# Side-chain replacements in a nanobody against ribosomal protein S13

The target was ribosomal protein S13 from Bacteroidota.

Target sequence: MSLRRIILSIKDIQRLTGRSERQSRRILVAVRKKLGKQPRQPVSIQEYCRYTGLHEEDVARYLGIYE

Starting nanobody, numbered sequentially along the chain: QVQLVESGGGPVEAGGSLRLSCAASGRTFMITTMAWFRQAPGKEREFLSVLRWSSGRTSIADSVKGRFTMSRDPAKITVYLQMNGLKPEDTAVYYCAADTGGFNEFESSDSVYGDWGQGTQVTVSS

Predicted starting complex, target first:
Amino acid sequence: MSLRRIILSIKDIQRLTGRSERQSRRILVAVRKKLGKQPRQPVSIQEYCRYTGLHEEDVARYLGIYE
Amino acid sequence: QVQLVESGGGPVEAGGSLRLSCAASGRTFMITTMAWFRQAPGKEREFLSVLRWSSGRTSIADSVKGRFTMSRDPAKITVYLQMNGLKPEDTAVYYCAADTGGFNEFESSDSVYGDWGQGTQVTVSS
Repeated sequence: MSLRRIILSIKDIQRLTGRSERQSRRILVAVRKKLGKQPRQPVSIQEYCRYTGLHEEDVARYLGIYE
Repeated sequence: QVQLVESGGGPVEAGGSLRLSCAASGRTFMITTMAWFRQAPGKEREFLSVLRWSSGRTSIADSVKGRFTMSRDPAKITVYLQMNGLKPEDTAVYYCAADTGGFNEFESSDSVYGDWGQGTQVTVSS
């Protein structure tokens, strides 16, 4: 599987979850914390899927980032 | 979003059993956890159990541990609450809830869950 884009954005989280920008920003902060990352460090789609247990193919298809 | 439909509620005598079902539809690939809550009239909503979808692992509230168990059918995208040894104090509306794309494994707070069913009434007579 090949992705056109690797880094998860707040907009991606909004599309995936249906939550507000503010709530989506909180989700990204929490994901970084769980992954042991520093504030503002990038989170990959793969890392997000590993953390959440979601299937990378489903997430990538929904976000339209397949290559 | 995810649509949730609970079923299986109804009247039951004390000491009896019921199995509640919650079927999910919509963006079900995004479900990370599913949970059961209940609310008796005039009371706060009470957490009962949560299931992490990726593993099938569950956590059960101490107040119902040993009497209630949670399970799933992944083919039907459905969770169940098996309720045994029912008491009049179990009378409540039972709600199914889902978190999508979330970050907590066994969260008991109702504010985490973004999708909720309409609820199913359970009435336990003495």

All structures and effects of sequence changes described here were computed, and none was measured.

## 1. G102N/F103I

G102N/F103I was likely beneficial for binding relative to the starting nanobody, and became the current lead. In CDR3, G102 had only grazed target Y51 and T52, whereas N102 packed against target I27. I103 gave up the phenylalanine's backbone hydrogen bond to target Y51, but kept the packing on A30 and Y51 and added V31 and K34. Broader coverage of these helices may explain the gain, though neither replacement can be credited alone.

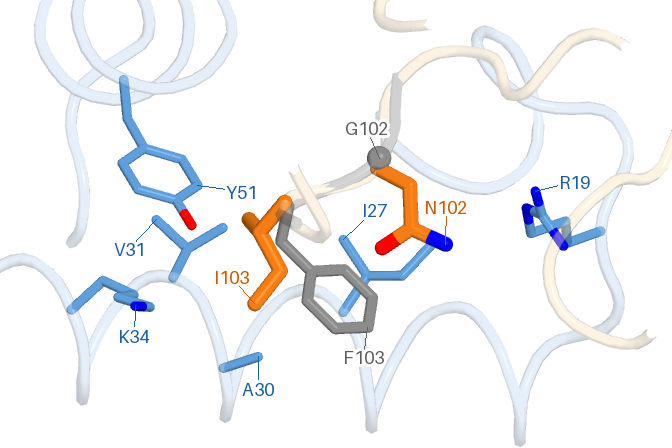
G102N/F103I near target I27, A30, V31, K34 and Y51, with old side chains gray, new ones orange and target residues blue. In every panel, a dashed line is a polar contact in that particular model; the text counts only contacts that most of the models share.

## 2. T32F

The T32F mutant's predicted interaction was far weaker than the current lead's. T32 in CDR1 had rested against target T52 and L54, and with phenylalanine there the complex could not be modelled reliably. The ring was probably too large for the space.

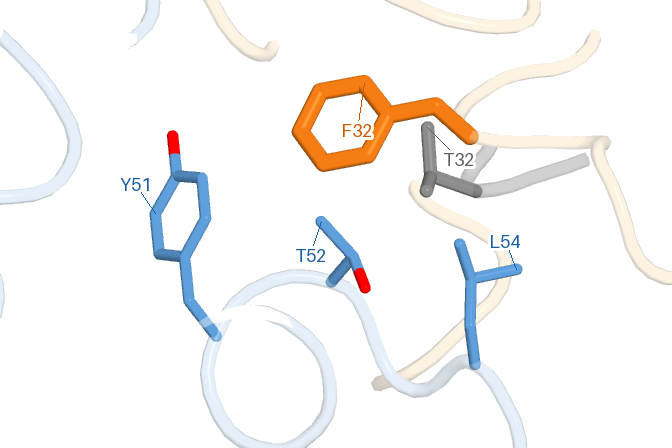
T32F beside target Y51, T52 and L54.

## 3. D99S/N102D

For predicted binding, D99S/N102D was strongly detrimental. The CDR3 replacements removed the acid that formed a salt bridge with target R19 and put a charge where N102 had packed on target I27. No dependable binding mode emerged, and either change could have been responsible.

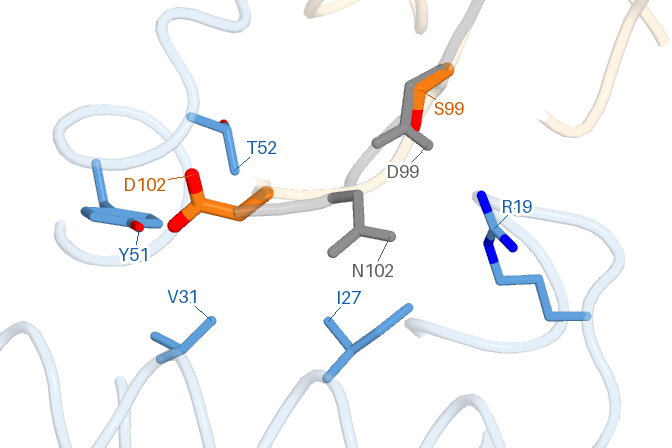
D99S/N102D laid onto the earlier design's pose, near target R19 and I27.

## 4. S54Q/I103L

S54Q/I103L was likely very damaging to binding compared with the current lead. S54 in CDR2 had packed on target G53, and I103 on target A30, V31, K34 and Y51. The mutant's placement was uncertain, so a longer side chain at 54 and different branching at 103 both remained possible causes.

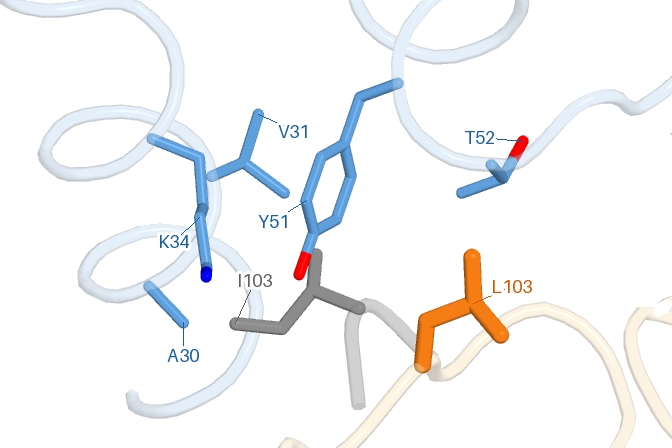
I103L with target A30, V31, K34, Y51 and T52.

## 5. I31L

The I31L mutant roughly kept the predicted strength of the current lead and was not carried forward. Both side chains at this CDR1 position only brushed target L54, so their shape probably mattered little.

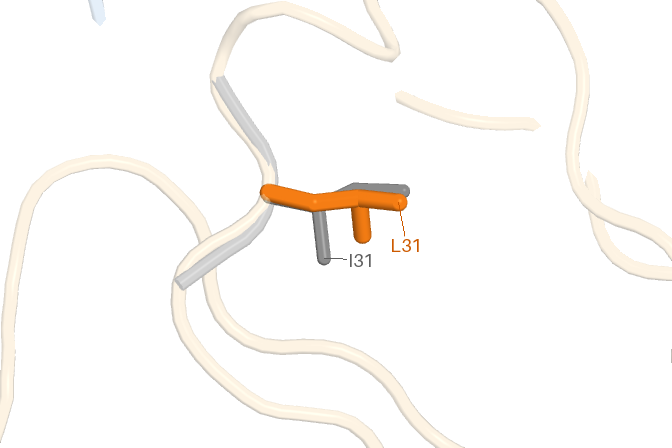
I31L, with no target residue close enough to be drawn.

## 6. T100V

For binding, T100V was predicted to be beneficial, and it joined the current lead. T100 in CDR3 had made only glancing contact with target T17 and R19, while V100 packed on T17. Valine keeps threonine's branched shape but has a methyl in place of the hydroxyl, which plausibly suited nonpolar contact there.

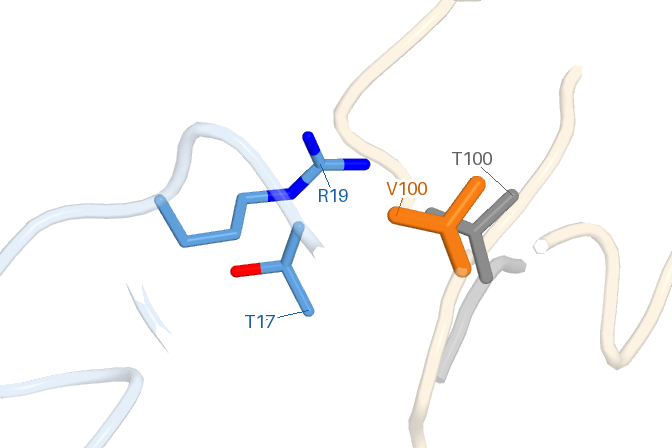
T100V beside target T17 and R19.

## 7. I103L/G114A

Relative to the current lead, I103L/G114A was likely detrimental to binding. L103 still packed on target Y51 and T52, but lost the isoleucine's contacts with A30, V31 and K34. Position 114, also in CDR3, stayed at the fringe of target R19. The lost packing suggests leucine fitted less well, although the alanine may have contributed.

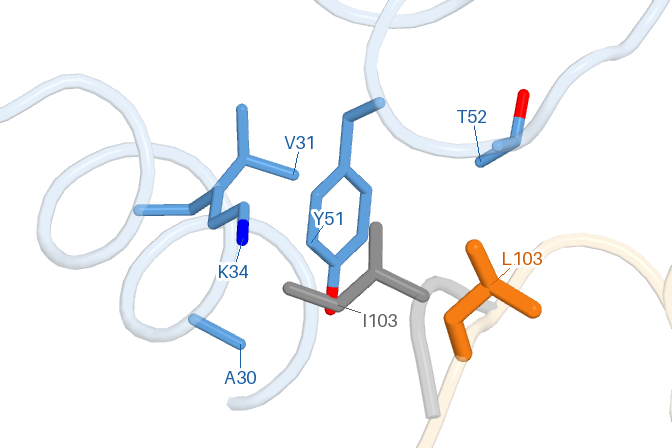
I103L with target A30, V31, K34, Y51 and T52.

## 8. T32P/G101A

The interaction of T32P/G101A was predicted to fall far below that of the current lead, and no trustworthy complex was obtained. T32 had packed on target T52 and L54, while the backbone of G101 in CDR3 had hydrogen-bonded to target Y48. Proline restricts the backbone and alanine disfavors some conformations open to glycine, so either could have distorted its loop.

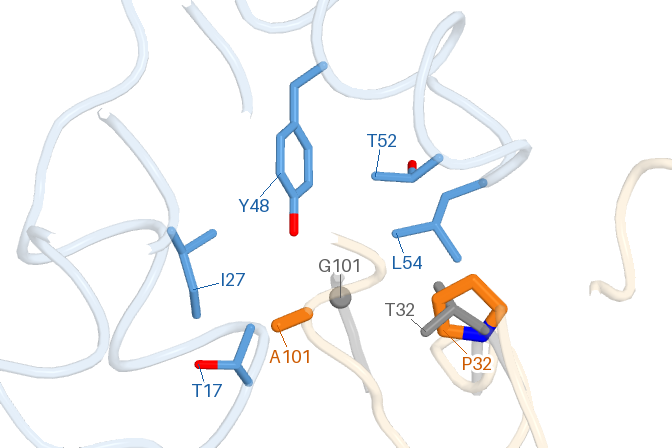
T32P/G101A near target Y48, T52 and L54.

## 9. R27Q/S54R

For modelled binding, R27Q/S54R was highly detrimental. R27 in CDR1 had hydrogen-bonded to target Y62 and to the backbone of R15 and L16, whereas Q27 kept only the packing on Y62. R54 gained a hydrogen bond to the backbone of target R50 and packed on G53, which serine had only skimmed in the current lead. Those gains may not have repaid the loss of arginine's reach and hydrogen-bond donors at 27.

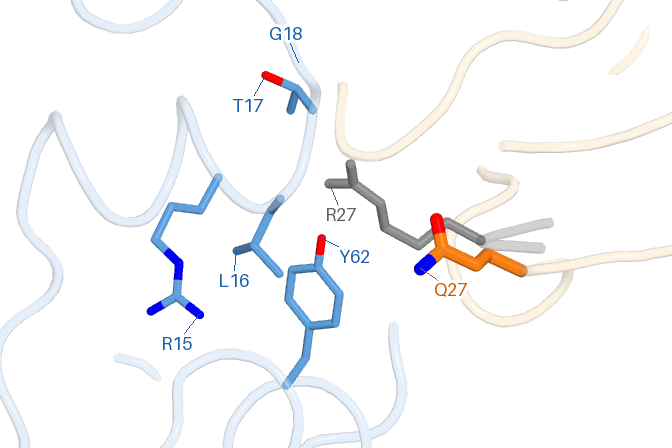
R27Q near target R15, L16 and Y62.

## 10. F29K/T32Q

F29K/T32Q was likely much worse for binding than the current lead. In CDR1, F29 had packed on target D58 and Y62, and T32 on target T52 and L54. Both became long, flexible polar residues, and the mutant could not be docked with confidence. Lysine might have paired with D58, but nothing suggested this made up for the ring.

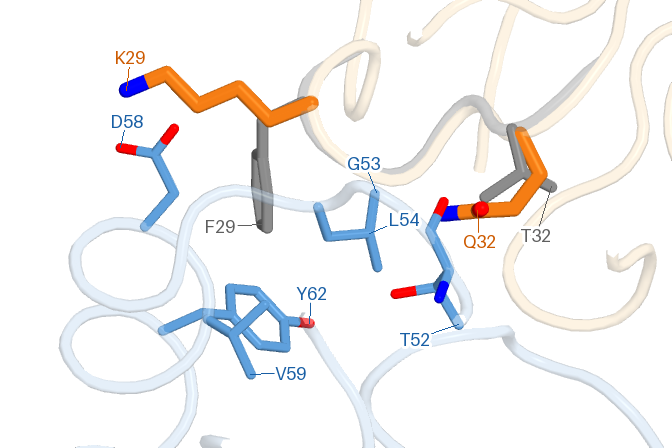
F29K/T32Q laid onto the earlier design's pose, near target T52, L54, D58 and Y62.

## 11. G114D

The G114D mutant lost predicted strength against the current lead. Glycine had hardly contacted target R19, and aspartate formed a salt bridge with it, so the contacts did not explain the decline. Position 114 may need glycine's backbone freedom, which would also fit the result with I103L/G114A.

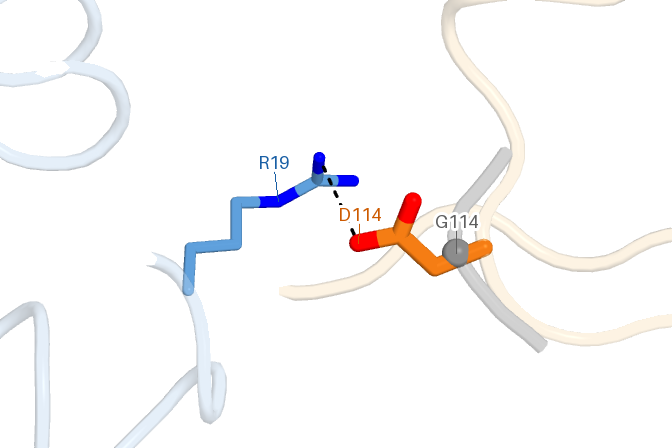
G114D beside target R19.

## 12. F29W

For predicted binding, F29W was about neutral, and the current lead stayed unchanged. The larger ring kept the packing on target D58 and Y62 and extended it to L16 and V59. However, binder R27 lost its hydrogen bond to the backbone of target R15, which may have offset the gain.

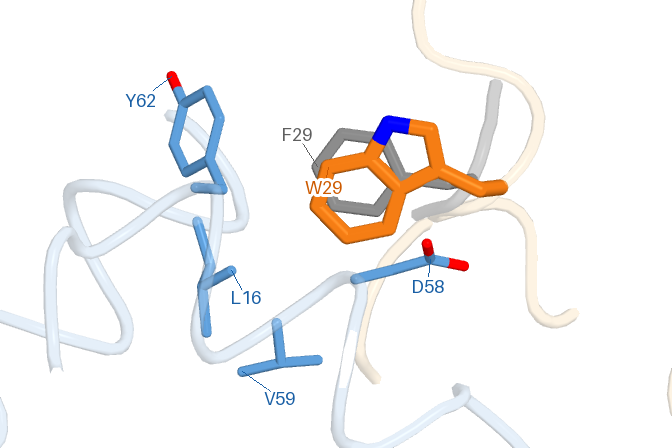
F29W with target L16, D58, V59 and Y62.

## 13. S54P/D115N

S54P/D115N was likely to harm binding severely relative to the current lead, and gave no reliable arrangement of the two proteins. S54 had been only marginally in contact with target G53, and D115 in CDR3 had no consistent target partner. The old contacts therefore explained little, and an altered loop shape is one possibility.

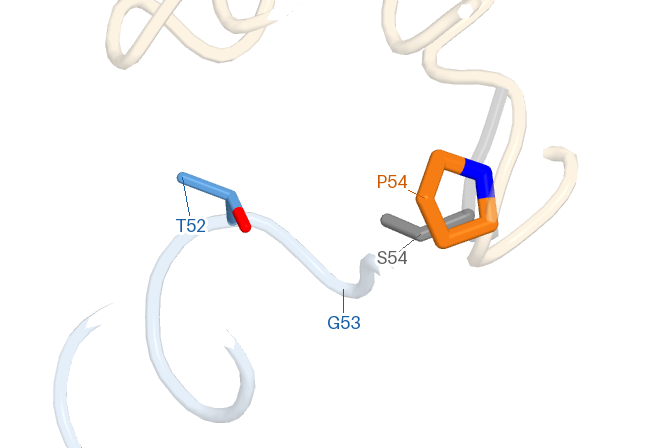
S54P beside target T52 and G53.

## 14. F29W/M30I

The F29W/M30I mutant gained predicted strength over the current lead and replaced it. W29 again covered target L16, D58, V59 and Y62, and binder R27 again lost its bond to the target R15 backbone. I30 kept the methionine's packing on target L16 but not on L54.

Since F29W alone had been neutral, M30I made the difference, either by itself or in concert with tryptophan. The contacts did not show why, but the less flexible isoleucine may have steadied CDR1.

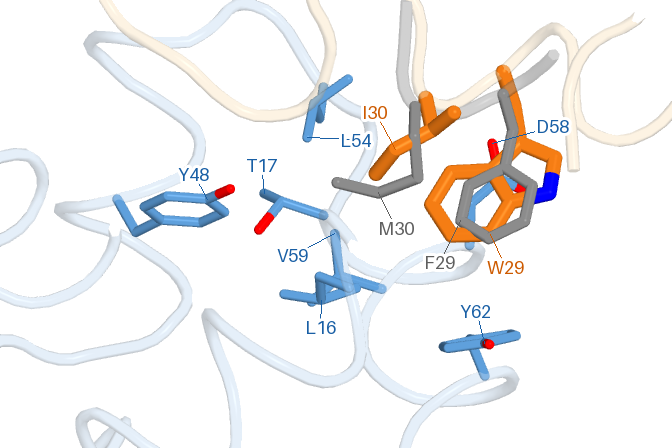
F29W/M30I near target L16, L54, D58, V59 and Y62.

## 15. R52V/N102L

For binding, R52V/N102L was computed to be strongly detrimental. R52 in CDR2 had hydrogen-bonded to the backbone of target Y51 and T52, and the short, nonpolar valine made no lasting contact. L102 still packed on target I27, but binder I103 lost its contact with target A30. The missing arginine bonds are a plausible cause, though the replacements were not separated.

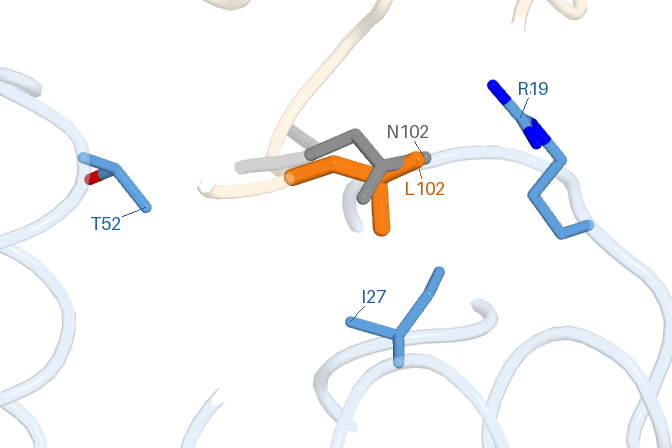
N102L near target R19, I27 and T52.

## 16. R27L/W29H

Compared with the current lead, R27L/W29H was likely very harmful to binding, and its position on the target was unresolved. Leucine could not supply arginine's hydrogen bonds to target Y62 and the L16 backbone. Histidine offered a smaller, more polar ring where tryptophan had covered target L16, D58, V59 and Y62.

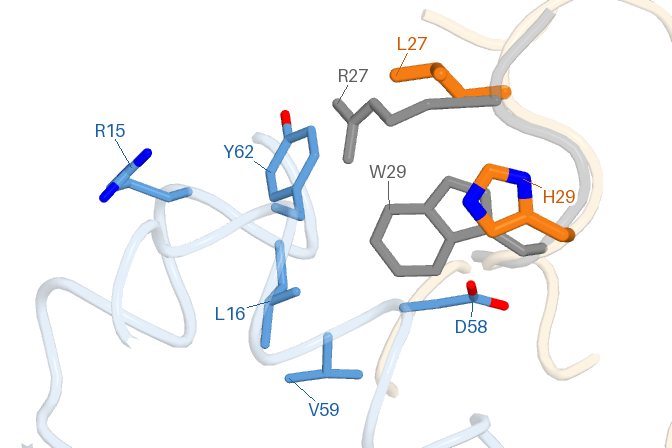
R27L/W29H near target L16, D58, V59 and Y62.

## 17. D99S

The D99S mutant lost much of the current lead's predicted strength. The salt bridge to target R19 gave way to a faint contact, and binder N102 no longer packed on target I27. This single replacement showed the importance of D99, whose charge pairing probably also held CDR3 in position.

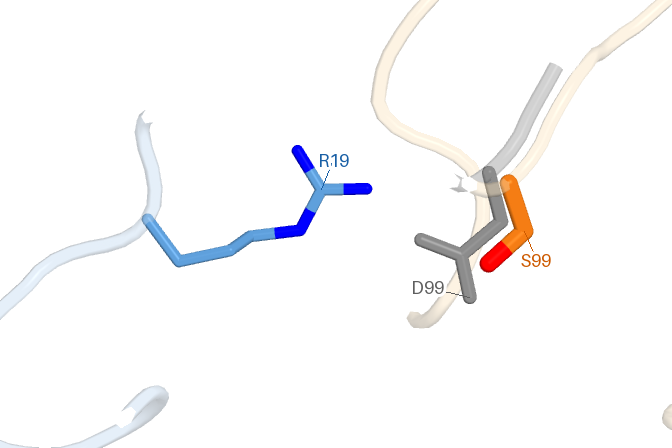
D99S beside target R19.

## 18. R27I/G101L

For expected binding, R27I/G101L was severely detrimental, and no convincing complex was found. Isoleucine lacked the donors that R27 had offered to target Y62 and the L16 backbone. Leucine added bulk where the G101 backbone had bonded to target Y48, possibly crowding that close approach.

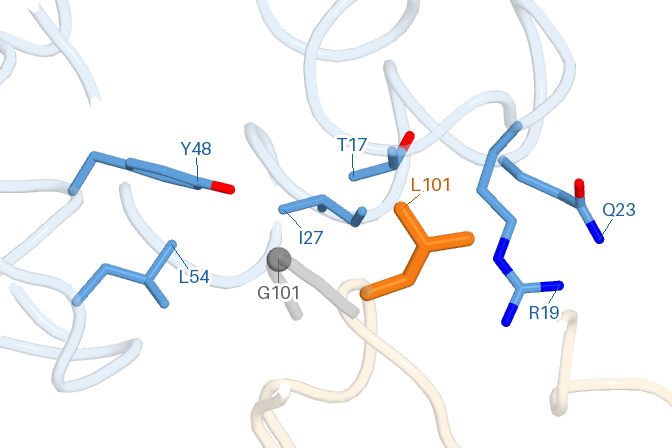
G101L laid onto the earlier design's pose, near target T17, I27 and Y48.

## 19. W29L/V100H

W29L/V100H was likely far worse for binding than the current lead. It removed the ring lying on target L16, D58, V59 and Y62, and put a larger polar residue where V100 had packed on target T17. The modelled placement was too uncertain to say which mattered more.

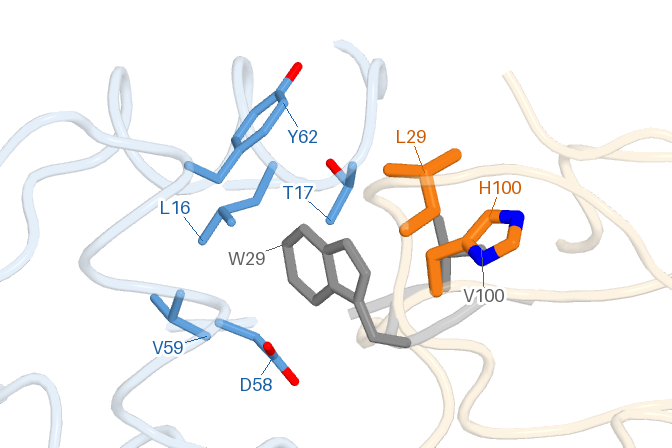
W29L/V100H laid onto the earlier design's pose, near target L16, T17, D58, V59 and Y62.

## The final design and what this target favors

The best design was mutant 14, carrying F29W/M30I/V100 in place of F29, M30 and T100, together with G102N/F103I. It had a confidently modelled interface and was predicted to bind far better than the starting nanobody.

Final sequence: QVQLVESGGGPVEAGGSLRLSCAASGRTWIITTMAWFRQAPGKEREFLSVLRWSSGRTSIADSVKGRFTMSRDPAKITVYLQMNGLKPEDTAVYYCAADVGNINEFESSDSVYGDWGQGTQVTVSS

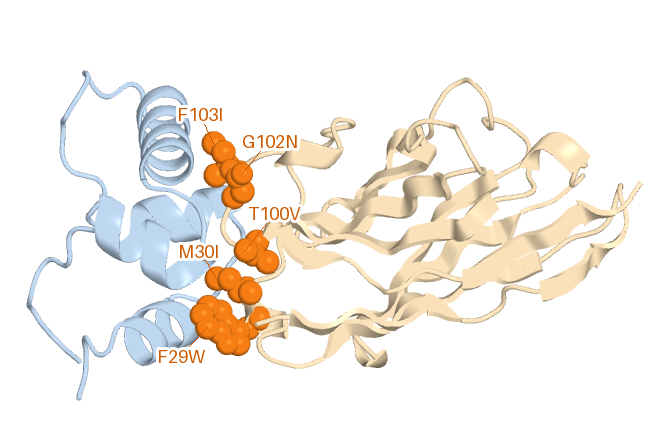
The whole final complex, with the target pale blue, the binder pale orange and side chains that differ from the start as orange spheres.

The predictions favored keeping the polar anchors. The clearest was an acid at binder position 99, paired with target R19. Arginines at 27, reaching target Y62 and the L16 backbone, and at 52, reaching the backbone of target Y51 and T52, also appeared important, though they were only replaced alongside other residues. Binder G101 and V112 added backbone hydrogen bonds to target Y48 and R19, respectively.

Around those anchors, the predictions favored closely fitted packing. That meant a large aromatic at 29 against target D58 and Y62, isoleucine at 30 on L16, a small side chain like threonine at 32 on T52 and L54, and valine at 100 on T17. N102 and I103 together covered target I27, A30, V31, Y51 and T52.

The predictions argued against bulk at binder position 32 and against an acid at 114, despite its extra salt bridge. Mutants that replaced S54 or G101, or put leucine at 103, also fared poorly, although each carried a second replacement.